How does a binder grip a patch of hydrophobic side chains when lysines crowd its edges and a highly charged strand runs beside it? It has to cover the nonpolar surface while leaving charges and backbone groups with either water or a partner. That is the problem posed by this site on translation initiation factor 2 subunit beta, from the DPANN group of archaea.

The target sequence is: MDEYEKFLKRAQDKLPKDRLNKDRFVMPKLSSFIEGNKTVIKNIDDIAKTIRRDANHLIKFMAAELASQGVRSGMIITFIGKFPNSLANKKLEKYVVMFVLCPTCKKPDTTIIKIGRISFIKCEACGAKNPIV

The starting binder, a nanobody, is: QVKLQESGGGLVQPGESLTLSCAVSVRLSSIILAGWYRQAPGKQREMVASILSDGSATYLDSVKGRFTVSRDNTKNTVKLQMNSLKPEDTAIYYCNAIRFREGYRYNYWGQGTQVTVSS

All structures and binding outcomes here are computed, not measured in a laboratory. Residues are numbered sequentially along each chain, without an antibody numbering scheme.

In the starting model, the binder's CDR3 loop runs along target residues Asn21 to Phe25, making backbone hydrogen bonds, while CDR1 and CDR2 rest on the target helix bearing Lys94, Val97 and Met98. Each variant is built from, and compared with, the best design so far, called the reference.

F100I+Y106N appears, in the prediction, to impair binding severely. In the reference, binder Phe100 lies against target Phe25, Met27, Val97 and Leu101, and binder Tyr106 against target Lys22. The variant cannot be placed reliably, so its contacts are unknown. Isoleucine may be too small to cover the hydrophobic patch, though either edit could be responsible.

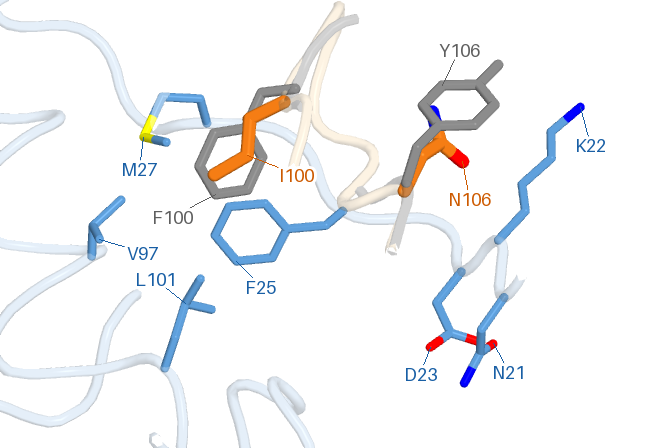
F100I+Y106N overlaid on the reference pose, with old side chains gray, new ones orange, and target residues, including Lys22, Phe25 and Val97, blue. Throughout, dashed lines are the polar contacts of just the one model drawn; the description keeps to bonds found in a majority of the models.

Note that R105L+Y106F is expected to weaken the complex greatly. Binder Arg105 forms a salt bridge with target Asp23 and a hydrogen bond to the backbone of target Lys106. A leucine side chain can do neither, and phenylalanine drops the tyrosine hydroxyl. No dependable structure emerges to show which loss matters more.

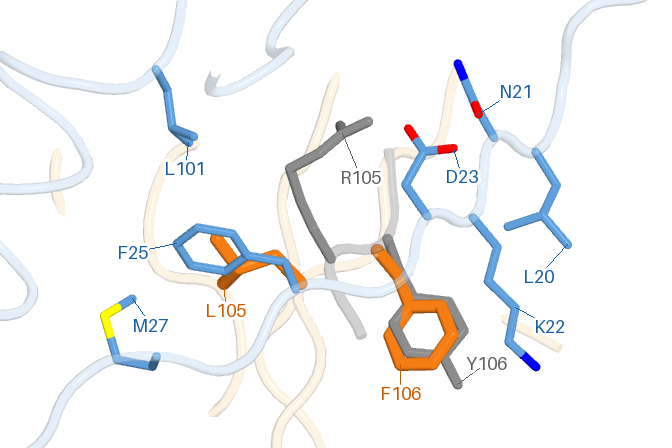
R105L+Y106F overlaid on the reference pose, near target Lys22, Asp23 and Phe25.

The likely effect of N96S+Y106N, as modelled, is weaker binding. Binder Asn96 only grazes target Lys106, and serine keeps no lasting contact. The new Asn106 touches target Leu20 as well as Lys22, but binder Phe100 loses target Leu101. Reaching an extra neighbour need not improve the interface as a whole.

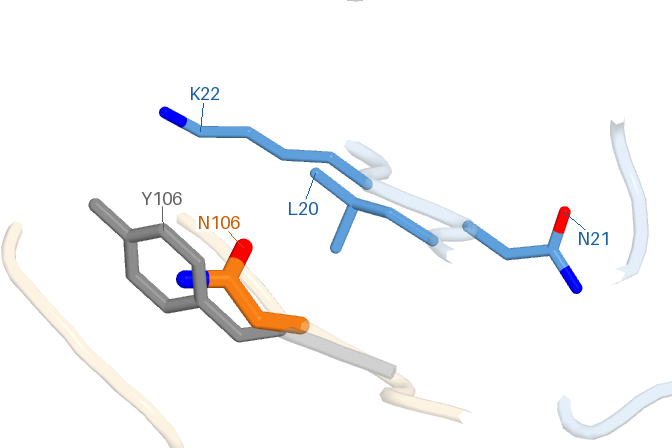
Y106N beside target Leu20, Asn21 and Lys22, with the reference overlaid on the new pose.

For the binder carrying Y104H+Y106A, predicted association is strongly disfavored relative to the reference. Between them, the two tyrosines cover target Lys22, Asp23 and Arg24. Broad rings suit the long carbon stems of lysine and arginine, so smaller residues plausibly give up useful packing, although the variant's position is uncertain.

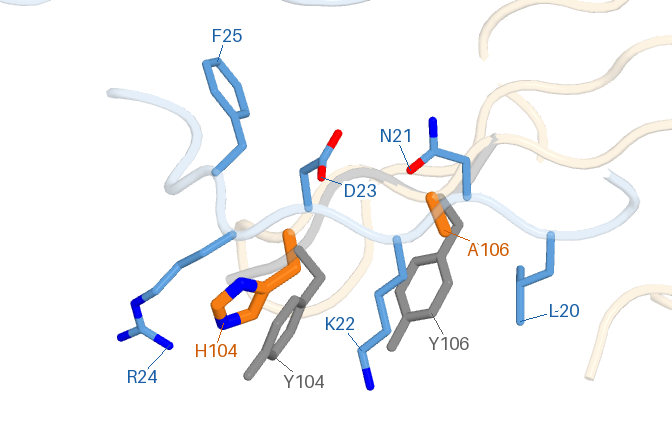
Y104H+Y106A overlaid on the reference pose, along target Leu20 to Phe25.

The Y106L+N107I pair reduces predicted affinity. Leucine still meets target Lys22 and isoleucine still meets target Lys106, but the packing and backbone hydrogen bond between binder Asn107 and target Asn21 disappear. Binder Phe100 also loses target Leu101. Side-chain edits can thus cost a backbone bond, perhaps by changing how the loop lies.

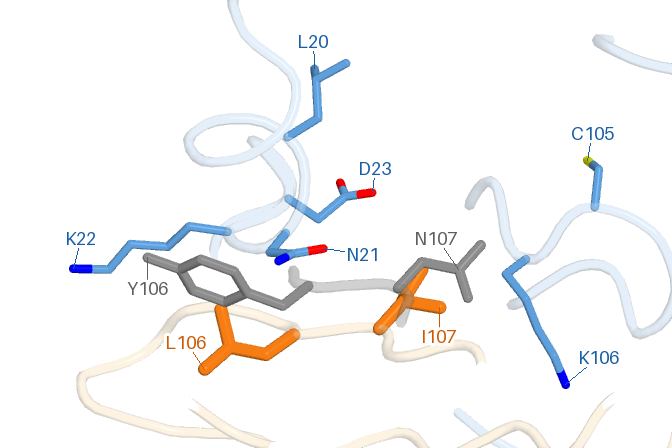
Y106L+N107I with target Asn21, Lys22 and Lys106.

The L52E+Y104E variant is predicted to associate far less readily than the reference. Binder Leu52 sits against target Lys94, Val97 and Met98, while binder Tyr104 lies along the strand. Glutamates might seem suited to the nearby lysines, but no convincing complex results. The cost of burying charge and losing packing may outweigh any attraction.

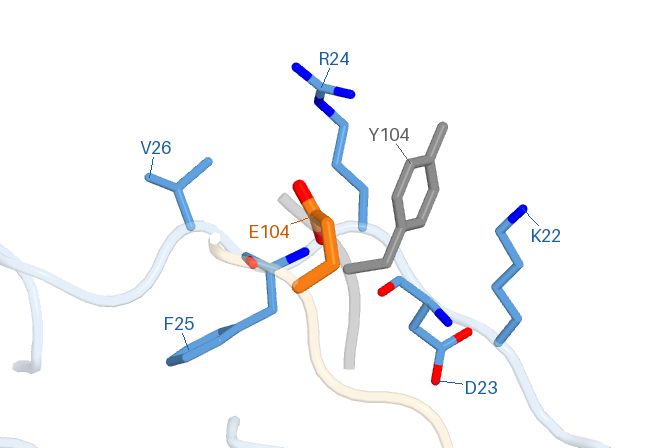
Y104E overlaid on the reference pose, near target Lys22, Asp23 and Arg24.

Y104L+Y106I appears to impair modelled binding severely. Both replacements are hydrophobic, yet the binder finds no well-defined position. The tyrosines' contacts with target Lys22 to Arg24 may depend on the shape or reach of at least one ring, which a branched aliphatic chain does not reproduce.

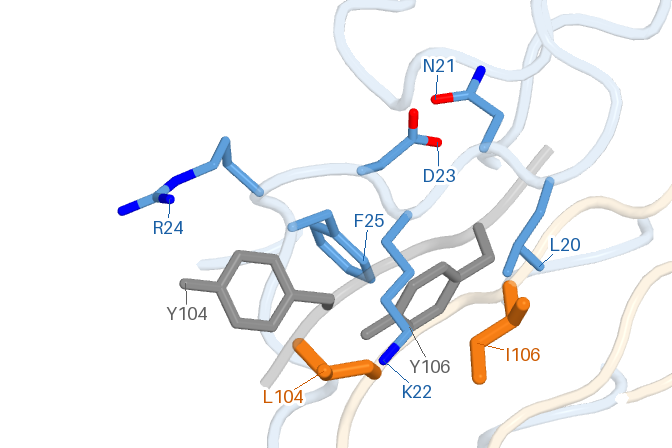
Y104L+Y106I along target Leu20 to Phe25.

L33F+N107G is expected to weaken the complex greatly. In the reference, binder Leu33 touches target Val97, and binder Asn107 meets target Asn21 and Lys106. Phenylalanine could crowd the helix and glycine could loosen the loop, but without a trustworthy structure both ideas remain guesses.

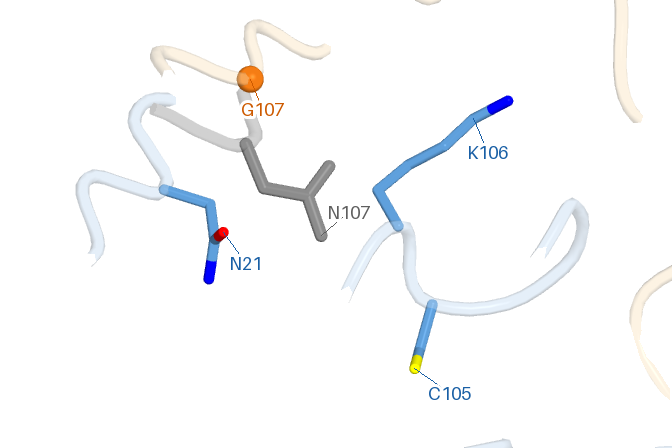
N107G with target Asn21, Cys105 and Lys106.

The computed effect of L33I+N96H is much weaker binding. Isoleucine moves a branch closer to the backbone opposite target Val97, and histidine puts a ring where asparagine only brushes target Lys106. The variant has no reliable placement, and these modest original contacts do not explain so large a loss.

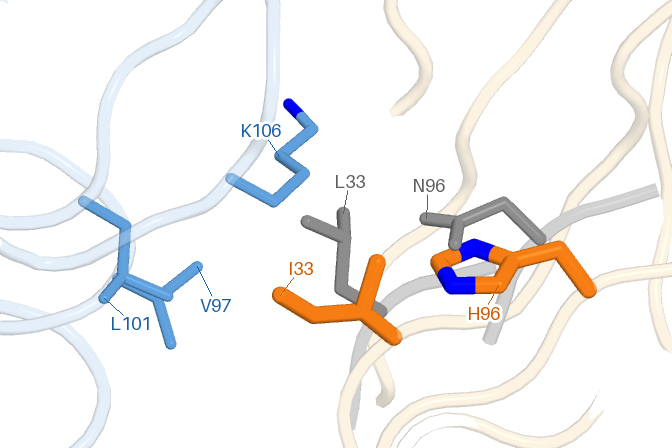
L33I+N96H with target Val97, Leu101 and Lys106.

For the binder carrying D54H+Y108W, association is predicted to be strongly disfavored. Binder Asp54 forms a salt bridge with target Lys94, despite lying near the like-charged target Glu65, while binder Tyr108 has no stable contact. The new geometry is unresolved. Losing the bridge is a plausible cause, though the bulkier tryptophan cannot be excluded.

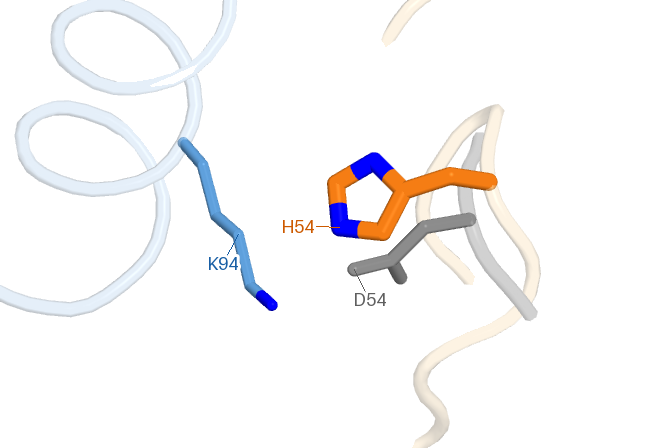
D54H beside target Lys94.

The I98L+R105A pair lowers predicted affinity. Alanine keeps a contact with target Phe25 and bonds to its backbone, but the arginine's links to target Asp23 and Lys106 vanish. Binder residue 98 moves from target Lys106 to Leu101 as the whole binder shifts, and binder Phe100 leaves target Phe25 and Leu101. Gains elsewhere, including a salt bridge from binder Arg99 to target Asp18, apparently do not compensate.

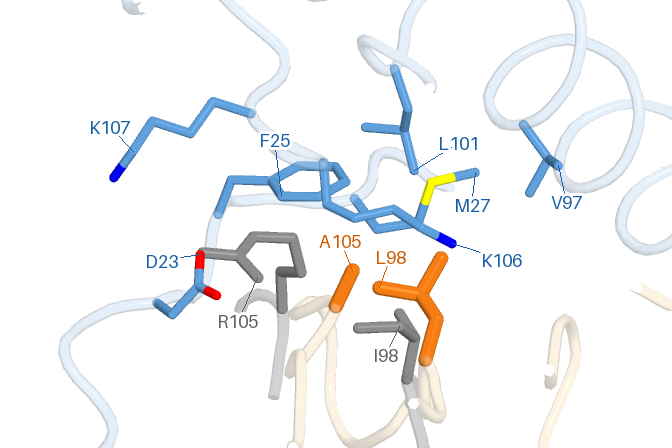
I98L+R105A with target Asp23, Phe25, Leu101 and Lys106.

The R105K+N107D variant is predicted to associate more readily, and it becomes the reference. Lysine preserves the salt bridge to target Asp23 and the hydrogen bond to the backbone of target Lys106, without arginine's close approach to the positive target Lys107. Aspartate keeps the backbone bond to target Asn21 and sets a negative charge against target Lys106. Better charge matching may explain the gain, but the edits are not separated, and other contacts change too: binder Gly103, for example, switches its backbone bond from target Phe25 to Met27.

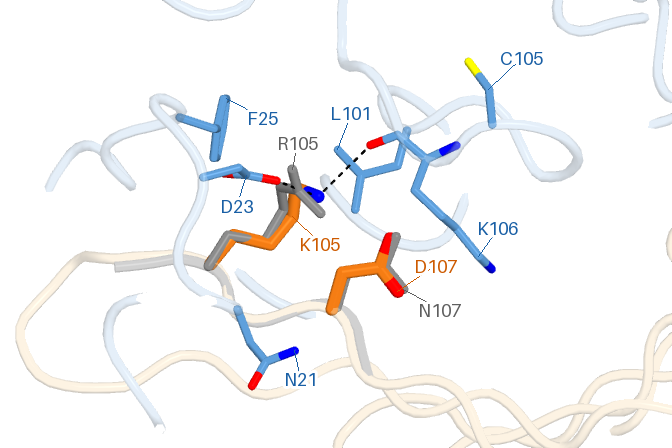
R105K+N107D with target Asn21, Asp23 and Lys106, the earlier binder overlaid on the new pose.

I98Y+K105M appears, by computation, to impair binding severely. Methionine approximates lysine's length but has no charge to offer target Asp23. Tyrosine adds bulk where binder Ile98 meets target Lys106. Either change could be why the variant cannot be positioned with confidence.

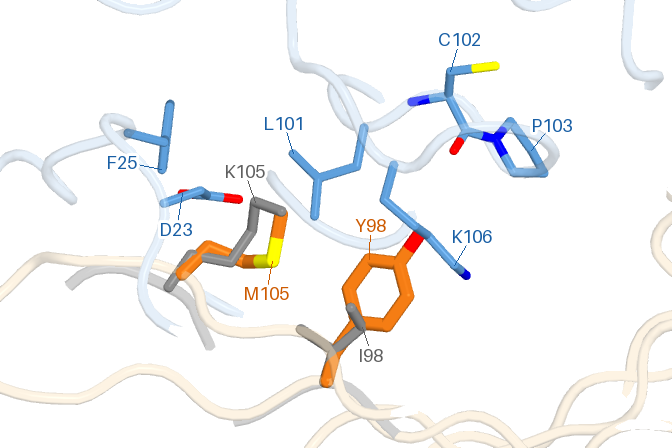
I98Y+K105M overlaid on the reference pose, near target Asp23, Leu101 and Lys106.

Note that N96L+G103S is expected to leave the strength of the complex about unchanged, and it is not carried forward. Leucine gives up the hydrogen bond that binder Asn96 now makes to target Lys106. Serine keeps the backbone bond to target Met27 and adds packing there. Elsewhere, binder Tyr37 loses its bond to target Lys106 while binder Arg101 gains a salt bridge to target Asp18, so gains and losses may cancel.

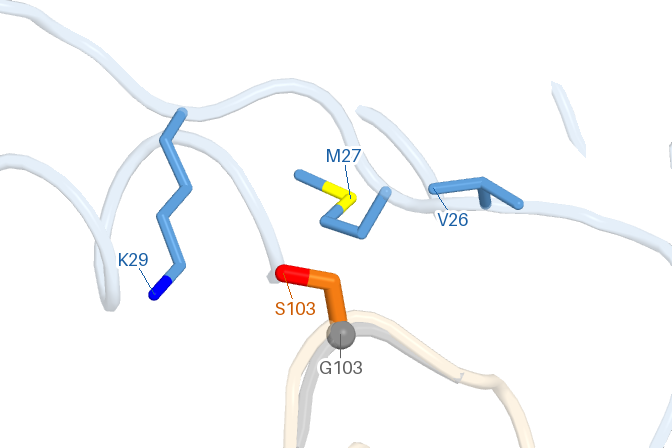
G103S with target Val26, Met27 and Lys29.

The likely effect of K105Y+D107N, as modelled, is much weaker binding. Tyrosine lies against target Phe25, Met27, Leu101 and Pro108, but the salt bridge to target Asp23 is gone. The binder slips along the strand: its residue 105 now bonds to the backbone of target Phe25, and its residue 107 to that of target Asp23. Added hydrophobic contact seems a poor exchange for the charges removed.

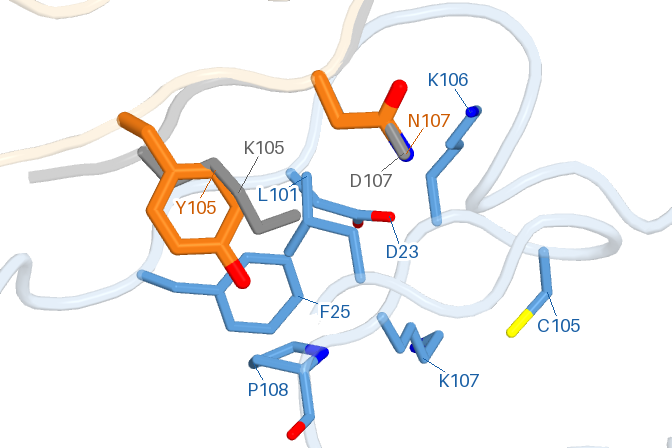
K105Y+D107N with target Asp23, Phe25 and Pro108, the reference overlaid on the new pose.

For the binder carrying L52F+I98L, predicted association is favored, and both edits join R105K+N107D in the reference. Binder Leu52 touches only target Met98 beforehand, whereas phenylalanine spans target Lys94, Val97 and Met98. Binder residue 98 trades target Lys106 for the nonpolar Val97. Binder Ser56 gains a hydrogen bond to target Lys94 and binder Asp107 a salt bridge to target Lys106, although binder Tyr37 loses that lysine. Fuller coverage of the helix is a reasonable explanation. Since I98L also accompanies the earlier loss with R105A, its own contribution is unknown.

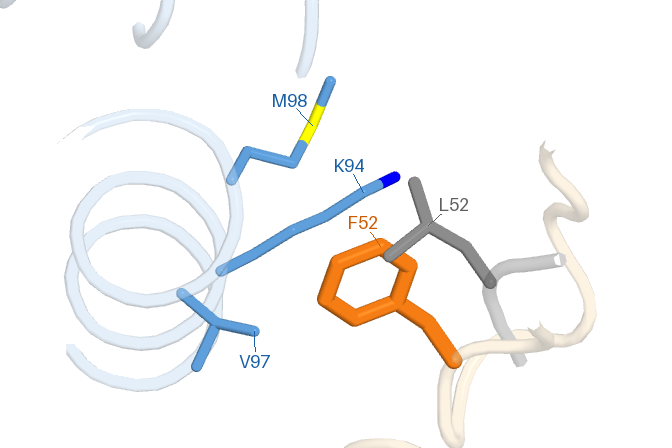
L52F with target Lys94, Val97 and Met98.

The I32L+G103K pair is roughly neutral for predicted affinity, so the reference stays. Leucine touches target Glu93 and Val97 just as isoleucine does. Lysine keeps the backbone bond that binder Gly103 again makes with target Phe25, and adds packing against target Arg24 and Val26. Repulsion from that arginine may offset the added contact.

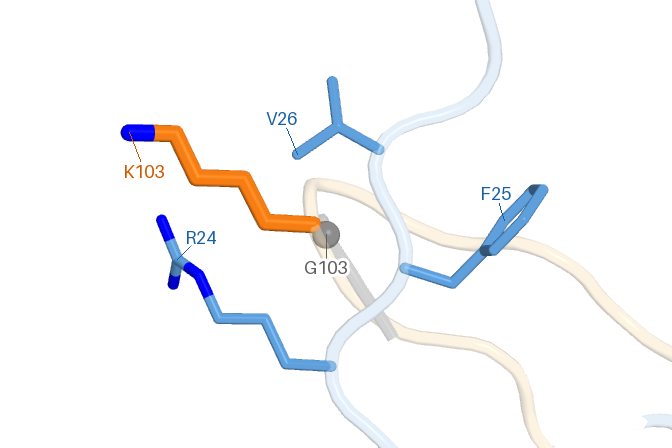
G103K with target Arg24, Phe25 and Val26.

The D54H+Y108R variant is predicted to associate far less readily. Binder Asp54 now bridges both target Lys91 and Lys94, whereas histidine merely rests against the latter. Arginine loses the contact between binder Tyr108 and target Leu20. The binder shifts, and its Phe52 and Ser56 both lose target Lys94. This agrees with the earlier D54H variant in suggesting that the negative charge matters, though neither isolates it.

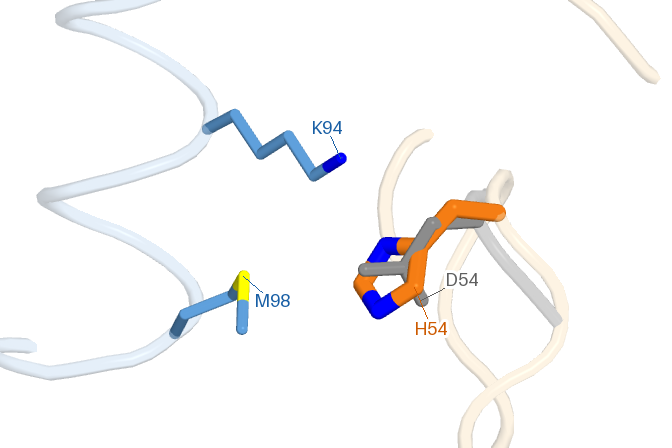
D54H with target Lys94 and Met98, the reference overlaid on the new pose.

The best design overall carries L52F+I98L+R105K+N107D. It is predicted to bind far better than the starting nanobody, with a confidently modelled interface.

Its sequence is: QVKLQESGGGLVQPGESLTLSCAVSVRLSSIILAGWYRQAPGKQREMVASIFSDGSATYLDSVKGRFTVSRDNTKNTVKLQMNSLKPEDTAIYYCNALRFREGYKYDYWGQGTQVTVSS

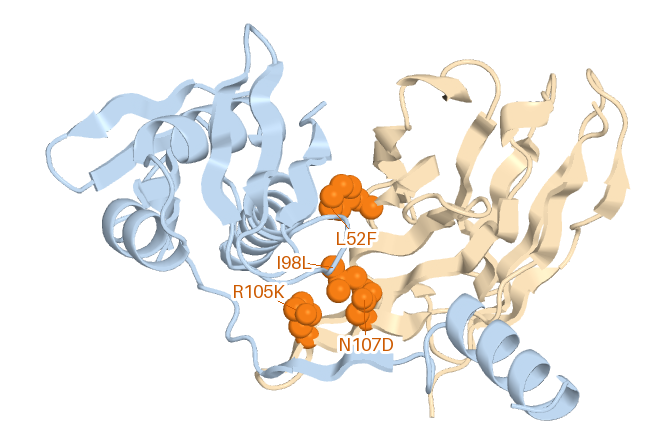
The whole final complex, with the target pale blue, the binder pale orange and the side chains of L52F+I98L+R105K+N107D as orange spheres.

Because every variant pairs its edits, the preferences of single positions are inferences. On the hydrophobic patch, the predictions favor broad nonpolar coverage: binder Phe52 across target Lys94, Val97 and Met98, aliphatic residues at binder positions 32, 33 and 98 around target Val97, and binder Phe100 reaching target Phe25, Met27 and Leu101. Along the strand, they favor a CDR3 that keeps its backbone hydrogen bonds, with binder Tyr104 and Tyr106 lying over the target's side chains. Around these surfaces they favor matched charges: binder Lys105 for target Asp23, binder Asp107 for target Lys106, and binder Asp54 for target Lys91 and Lys94.

Binder position 103 appears tolerant, as does a swap to leucine at 32. What the predictions suggest avoiding in the binder is an uncharged residue at 105, histidine at 54, an acid at 52, changes to Leu33, and replacement of the aromatic residues at 100, 104 and 106.